Target, a DUF5063 domain-containing protein from Flavobacteriaceae: MSKLRKLIDEITEFGINPKVELTDKTDVLKNLLVGIYSEFLNVEFEFDETDYDEEPDFNYNEIKENVKSNFPNFDWYSMVLDSNKMEPNIEIGIGDELDDLADIIKDLLAVKWRMDNTSKNDALWHFEFSMRTHSEQHLVDLLKRLKDRNE

Starting minibinder: GRPPVKVYVKLPDASEEDVEELLNFLRSKGVKVGSKYAKYGDDWSVYMLLRDEEGEWLTKEEIKKLLSEKYDVEVLQESSKWILLILRKKQ

In silico complex, binder last:
Amino acid sequence: MSKLRKLIDEITEFGINPKVELTDKTDVLKNLLVGIYSEFLNVEFEFDETDYDEEPDFNYNEIKENVKSNFPNFDWYSMVLDSNKMEPNIEIGIGDELDDLADIIKDLLAVKWRMDNTSKNDALWHFEFSMRTHSEQHLVDLLKRLKDRNE
Amino acid sequence: GRPPVKVYVKLPDASEEDVEELLNFLRSKGVKVGSKYAKYGDDWSVYMLLRDEEGEWLTKEEIKKLLSEKYDVEVLQESSKWILLILRKKQ
Repeated sequence: MSKLRKLIDEITEFGINPKVELTDKTDVLKNLLVGIYSEFLNVEFEFDETDYDEEPDFNYNEIKENVKSNFPNFDWYSMVLDSNKMEPNIEIGIGDELDDLADIIKDLLAVKWRMDNTSKNDALWHFEFSMRTHSEQHLVDLLKRLKDRNE
Repeated sequence: GRPPVKVYVKLPDASEEDVEELLNFLRSKGVKVGSKYAKYGDDWSVYMLLRDEEGEWLTKEEIKKLLSEKYDVEVLQESSKWILLILRKKQ
């Protein structure tokens, strides 16, 4: 847990602190996203069936504003919506770097809360579950976009 | 024994009551259900570990067949250890 916790603490700072004092924030973010993804692919836990009903509602708009403050150049980008489709069924969509990171951070704040307030196994379950059903796609889209940036 | 299959379900346009309906359907078929569910964004998602009456983990094929009795099952992704499904009520 300590490696995953450190990664979560560092990446969520971009969503809770409007002015993170770091050089090369984009390179730091890339490293954190890769680390988070590696932890997801290797996570193991025993399912904790205890019902812990009181997760706080982390405010997406506040997180997104802090992300914008830390990454003022983050913007929309083009992406292929479903890589399994070929012509004539290729669908092109618009991604949003601010939305991607805000969604990832919101989910990880919930994981962090569980690390502090429930059990280790429940936190790891939530981490895997939120990645598998929600934030993995944001993470891989954002990584691809950050790799393609000309800046 | 064989390893468990992690079952991830997305229920589009669903309520919490619809999640409970899914779990109760499985229990009505004699399935032992370990489950948690949560709302991410606007969508309900369900995590399940499923065993038969004898306590043996259901296979991916058994899971898909069982759920198809009540739902239209769309497989979004799968691996040897897990399956991610969208379930929609039949017409």

All structures and binding outcomes here are computed, and none is measured.

## Round 1: Lys6

Logged Lys6 to Gln, on the binder's first strand, where the lysine lies against target Glu128 and forms a salt bridge with it. Predicted affinity for the target: worsened.

Gln6 only grazes target Phe45, and binder Tyr40 loses its hold on target His126. A neutral amide cannot replace the charge pair, which probably explains the decline. The starting design remains the incumbent.

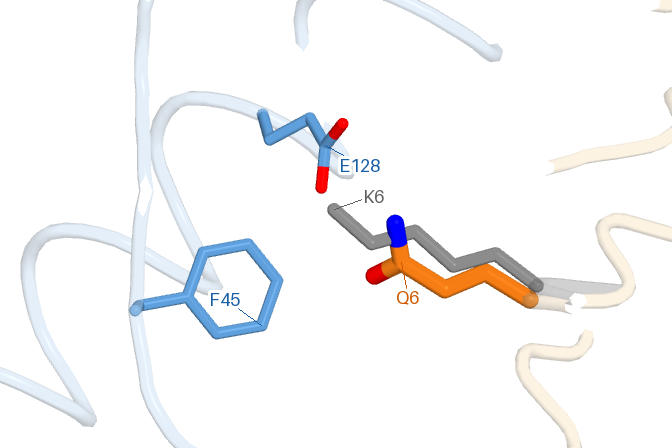
Lys6 to Gln, with the old side chain in gray, the new one in orange, and target Phe45 and Glu128 in blue. These views use one predicted model apiece and draw its polar contacts as dashes; a bond that most other predictions lack is treated as absent in the text.

## Round 2: Ser45

Ser45 to Ala removes a hydroxyl on the binder's third strand, where the serine rests on target Phe129 and Thr133. Against the incumbent, the substitution likely ties on predicted binding.

Ala45 keeps the same neighbors, although binder Tyr40 no longer packs against target His126. The hydroxyl appears dispensable, and the incumbent stays.

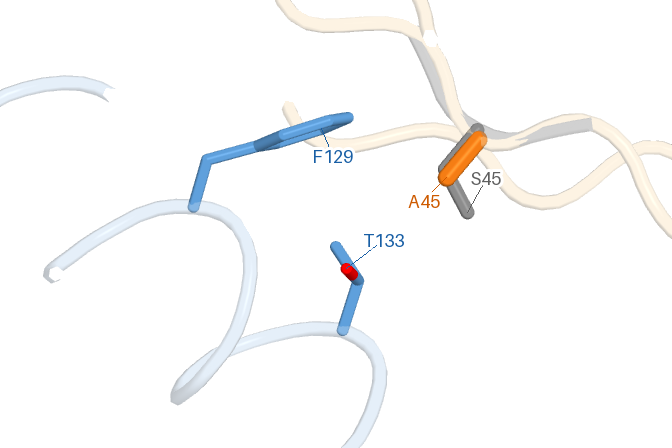
Ser45 to Ala beside target Phe129 and Thr133.

## Round 3: Lys36 and Tyr40

Lys36 to Arg and Tyr40 to Asn both fall on the binder's second strand. Lys36 lies along target Phe47, Glu49 and Trp125, hydrogen-bonds to the backbone of Asp48 and Thr50, and pairs with Asp122. Tyr40 hydrogen-bonds to target His126 and also contacts Phe129, Ser130 and His134. The variant's modelled grip on the target loosens sharply.

Arg36 keeps the backbone bonds and salt bridge, but leaves target Glu49 and brings its charge near target Arg114. Asn40 hydrogen-bonds to target Thr133 and retains only His134 of its former partners. Repulsion and lost aromatic packing may both contribute. Neither substitution is kept.

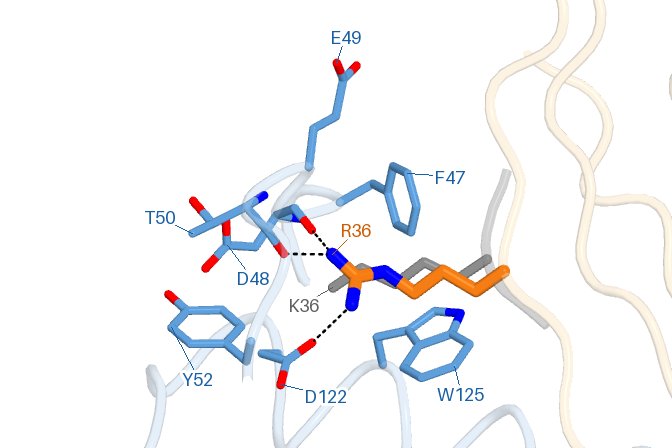
Lys36 to Arg among target Phe47, Asp48, Glu49, Thr50, Asp122 and Trp125.

## Round 4: Tyr8 and Ala38

This round combines Tyr8 to Arg with Ala38 to Phe. Binder Tyr8, on the first strand, hydrogen-bonds to target Glu128 and sits against Phe129, Arg132 and Thr133. Binder Ala38, on the second, just brushes target Phe129. The predicted effect on binding is strongly detrimental.

The variant has no reliable placement on the target, so its contacts are unknown. Arginine might be repelled by target Arg132, or phenylalanine might crowd Phe129, but their effects cannot be separated. Both are dropped.

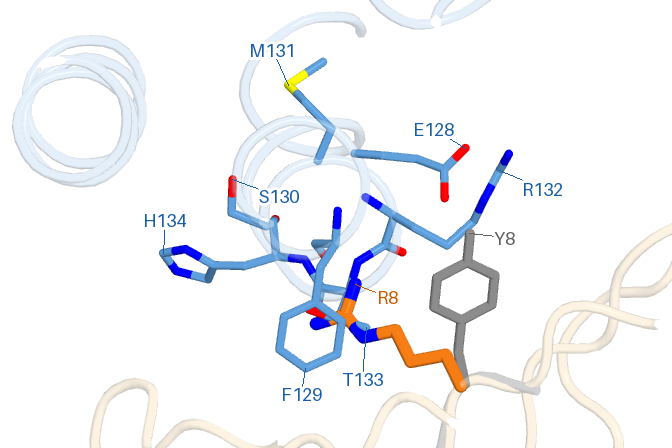
Tyr8 to Arg, overlaid on the earlier design's pose, with target residues Glu128 through His134.

## Round 5: Lys36 and Tyr47

Logged Lys36 to Arg with Tyr47 to Ile. Binder Lys36 links the target's Phe47–Thr50 loop to helical Asp122 and Trp125. Binder Tyr47, on the third strand, meets the rings of target Phe47, Trp125 and Phe129. Predicted affinity for the target: greatly worsened.

No dependable bound arrangement emerges. A short, branched isoleucine may cover the aromatic patch poorly, although Arg36 could share the blame. The incumbent is unchanged.

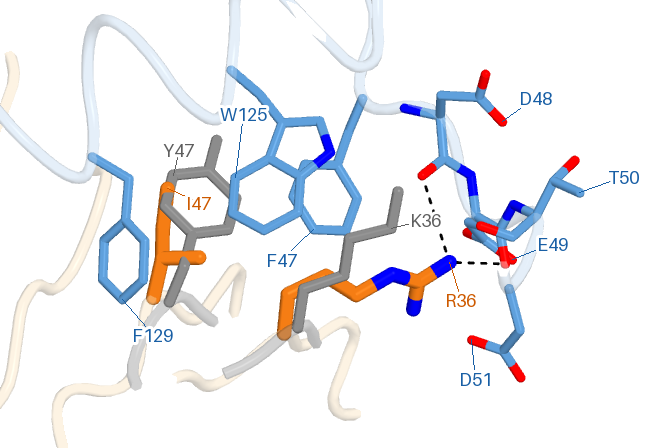
Lys36 to Arg and Tyr47 to Ile with target Phe47 through Asp51, Trp125 and Phe129.

## Round 6: Ser45 and Tyr47

Ser45 to Ala and Tyr47 to Phe each remove a hydroxyl from the binder's third strand. The serine touches target Phe129 and Thr133, and the tyrosine touches target Phe47, Trp125 and Phe129. Against the incumbent, the pair likely wins on predicted binding.

Both new residues keep those partners, while binder Tyr40 loses its hydrogen bond and packing with target His126. Since Ala45 alone is neutral, the gain probably comes from the phenylalanine, by itself or together with the alanine. A nonpolar ring may suit this patch because it brings no hydroxyl that must shed water. This variant becomes the incumbent.

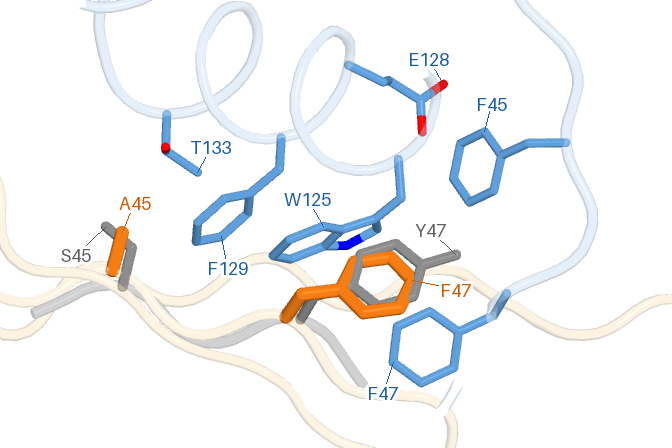
Tyr47 to Phe and Ser45 to Ala facing target Phe47, Trp125, Phe129 and Thr133.

## Round 7: Ser35 and Trp82

The substitutions are Ser35 to Trp, on the binder's second strand, and Trp82 to Asp, on its fifth. The serine skims target Phe47, and Trp82 leans on target Arg132. The variant's computed grip on the target loosens markedly.

The complex is too uncertain for contacts to be read. Aspartate may be unable to replace the broad ring against the arginine, and the added bulk at binder position 35 may also interfere. Neither is carried forward.

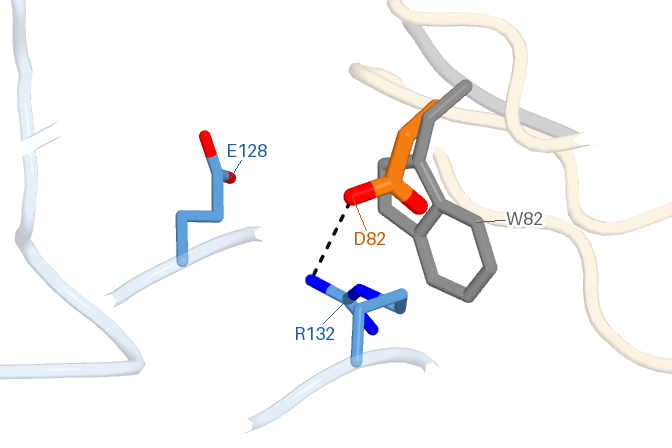
Trp82 to Asp near target Glu128 and Arg132.

## Round 8: Ala38

Ala38 to Gln lengthens a second-strand binder residue that, in the incumbent, rests on target Phe129. The predicted effect on binding is favorable.

Gln38 keeps that contact and adds a hydrogen bond to target His126, while binder Tyr40 comes away from target Phe129 and Ser130. The amide seems to take over the polar role that Tyr40 has in the starting design. Gln38 joins Ala45 and Phe47 in the incumbent.

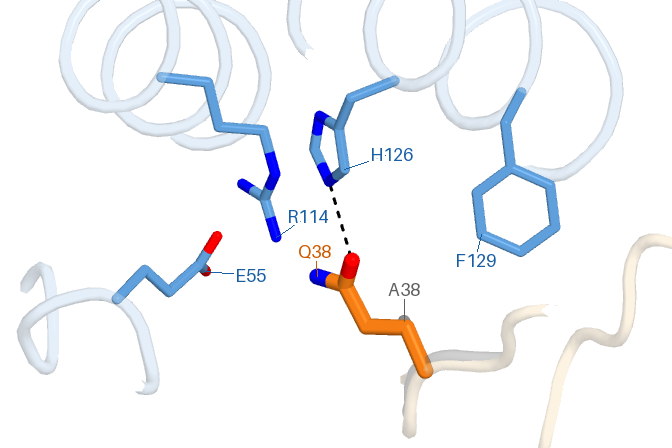
Ala38 to Gln with target Glu55, Arg114, His126 and Phe129.

## Round 9: Phe47

Logged binder Phe47 to Leu, replacing the ring that meets target Phe47, Trp125 and Phe129. Expected affinity for the target: much worse.

Leucine reaches the same residues, but binder Lys36 loses target Glu49 and its backbone bond to Thr50, and now sits near the like charge of target Arg114. The smaller, nonplanar side chain probably fills the patch less well and unsettles the neighboring lysine. The incumbent keeps phenylalanine.

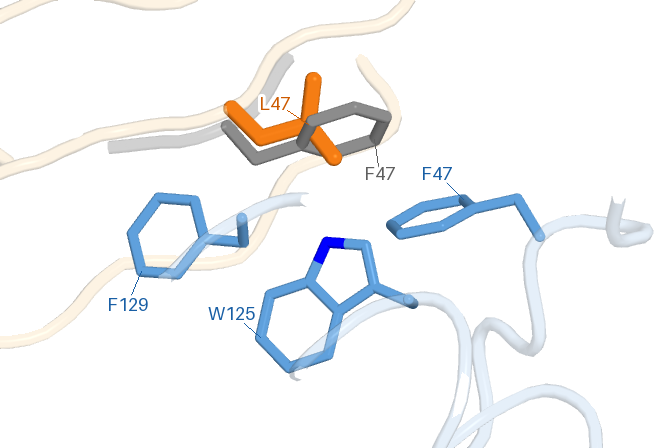
Binder Phe47 to Leu against target Phe47, Trp125 and Phe129.

## Round 10: Lys36

Lys36 to His replaces the binder residue that pairs with target Asp122, bonds to the backbone of Asp48 and Thr50, and runs along Phe47, Glu49 and Trp125. The variant's predicted grip on the target loosens greatly.

His36 contacts target Trp125, His126 and Phe129, with no salt bridge or loop bonds. Binder Gln38 also loses its bond to target His126, and binder Lys6 its packing against target Glu128. Shorter and mostly uncharged, histidine likely cannot tie loop and helix together. Lys36 stays.

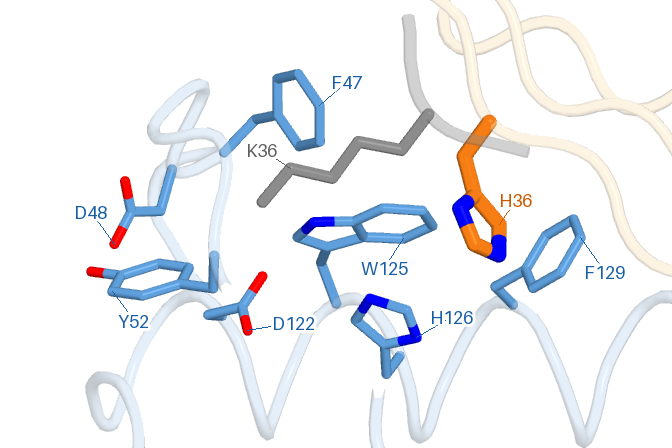
Lys36 to His among target Phe47, Asp48, Asp122, Trp125, His126 and Phe129.

## Round 11: Leu84

Leu84 to Asp changes a fifth-strand binder residue in faint contact with target Arg132 and Thr133. The computed effect on binding is severely detrimental.

Asp84 makes no lasting target contact, and binder Tyr8 separates from target Thr133. These small changes hardly explain so large a loss. Leucine may support the binder's neighboring side chains in a way a carboxylate cannot. The incumbent stands.

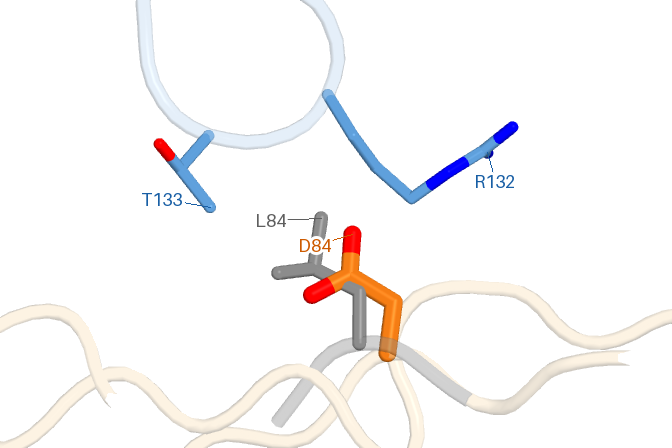
Leu84 to Asp near target Arg132 and Thr133.

## Round 12: Gln38

Gln38 to Gly removes the binder side chain that hydrogen-bonds to target His126 and lies on Phe129. Against the incumbent, it likely loses on predicted binding.

Gly38 scarcely reaches target Phe129. Binder Tyr40 regains that residue, along with its bond and packing to target His126, but apparently does not compensate. Glycine may also make the strand more flexible. Gln38 is retained.

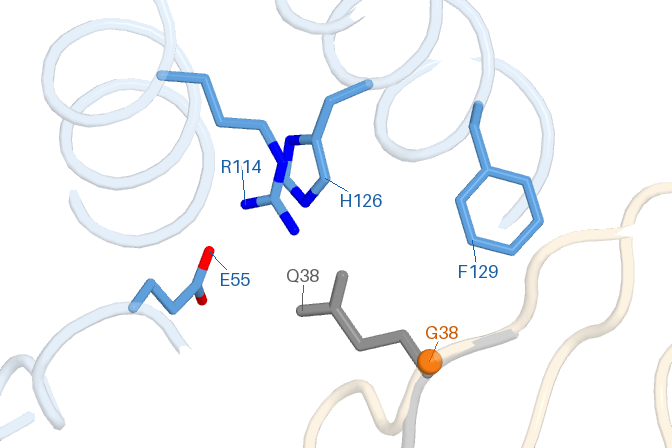
Gln38 to Gly with target Glu55, Arg114, His126 and Phe129.

## Round 13: Gly34

Logged Gly34 to Leu, on the binder's second strand, where glycine only grazes target Phe47 and Glu49. Predicted affinity for the target: roughly maintained.

Leu34 packs against both, while binder Lys36 loses its contact with target Glu49. The new packing may simply offset the old, and the incumbent keeps glycine.

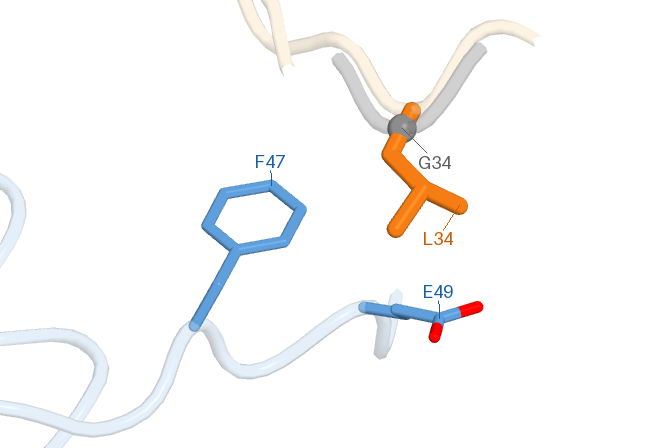
Gly34 to Leu beside target Phe47 and Glu49.

## Round 14: Pro4 and Gly34

Pro4 to Glu alters a binder loop residue with no persistent target contact, and Gly34 to Val adds a side chain at the fringe of target Phe47 and Glu49. The variant's modelled grip neither tightens nor loosens appreciably.

Glu4 also finds no steady partner. Val34 settles against target Phe47 and Glu49, and binder Lys6 loses its packing against target Glu128. Extra contact at this edge again seems to add little. Neither substitution is adopted.

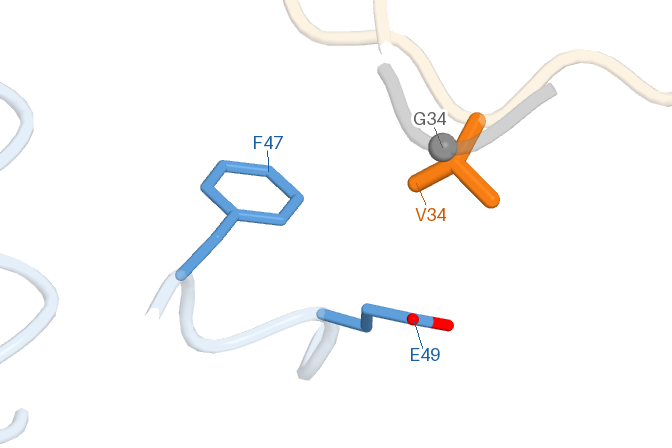
Gly34 to Val beside target Phe47 and Glu49.

## Round 15: Phe47

Binder Phe47 to Val puts a small, branched side chain where the ring meets target Phe47, Trp125 and Phe129. The predicted effect on binding is heavily detrimental.

The variant cannot be placed on the target with confidence. Together with the leucine result, this suggests that the position needs the reach and flat face of a ring, beyond hydrophobicity alone. Phenylalanine stays.

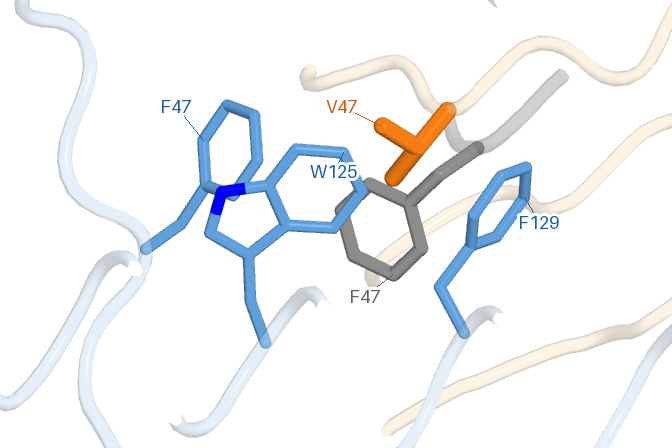
Binder Phe47 to Val with target Phe47, Trp125 and Phe129.

## Round 16: Trp82

Logged Trp82 to Glu, exchanging the binder ring that lies against target Arg132 for an acid. Predicted affinity for the target: greatly worsened.

Glu82 forms a salt bridge with target Arg132 but also sits close to the negative charge of target Glu128. Repulsion and the lost ring packing probably outweigh the new charge pair. The substitution is not kept.

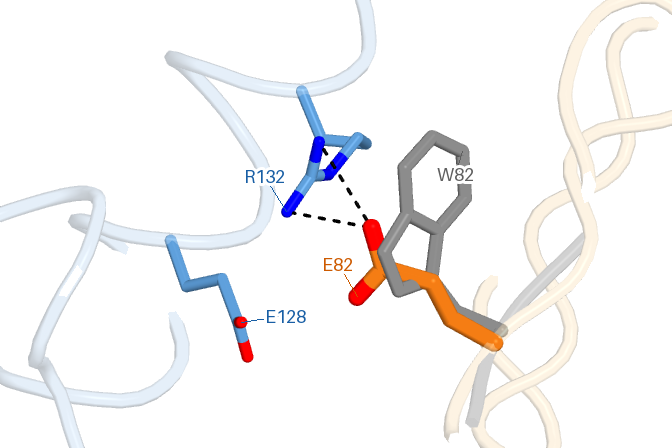
Trp82 to Glu near target Glu128 and Arg132.

## The resulting design

The best design is the round 8 incumbent, carrying Ala38 to Gln, Ser45 to Ala and Tyr47 to Phe. It is predicted to bind far better than the start, with a confidently modelled interface.

Final sequence: GRPPVKVYVKLPDASEEDVEELLNFLRSKGVKVGSKYQKYGDDWAVFMLLRDEEGEWLTKEEIKKLLSEKYDVEVLQESSKWILLILRKKQ

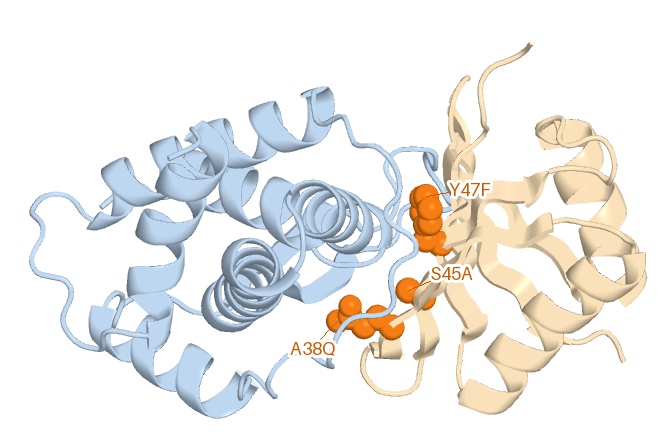
The whole final complex, with the target in pale blue, the binder in pale orange, and side chains that differ from the start as orange spheres.

## What this target wants

The predictions favor a sheet that covers target Phe47, Trp125 and Phe129 with an aromatic ring at binder position 47, preferably phenylalanine. Around it, they favor lysine at 36 to join target Asp122 to the loop backbone, glutamine at 38 to reach target His126, lysine at 6 to pair with target Glu128, and tryptophan at 82 against target Arg132. Binder position 45 accepts either alanine or serine, and position 34 tolerates leucine or valine without clear gain. Binder Tyr8, Tyr40 and Leu49 also line the interface, though none is tested alone.

The predictions argue against aliphatic replacements at binder position 47, histidine at 36, glycine at 38, a neutral glutamine at 6, and acids at 82 or 84, even with the positive charge of target Arg132 nearby.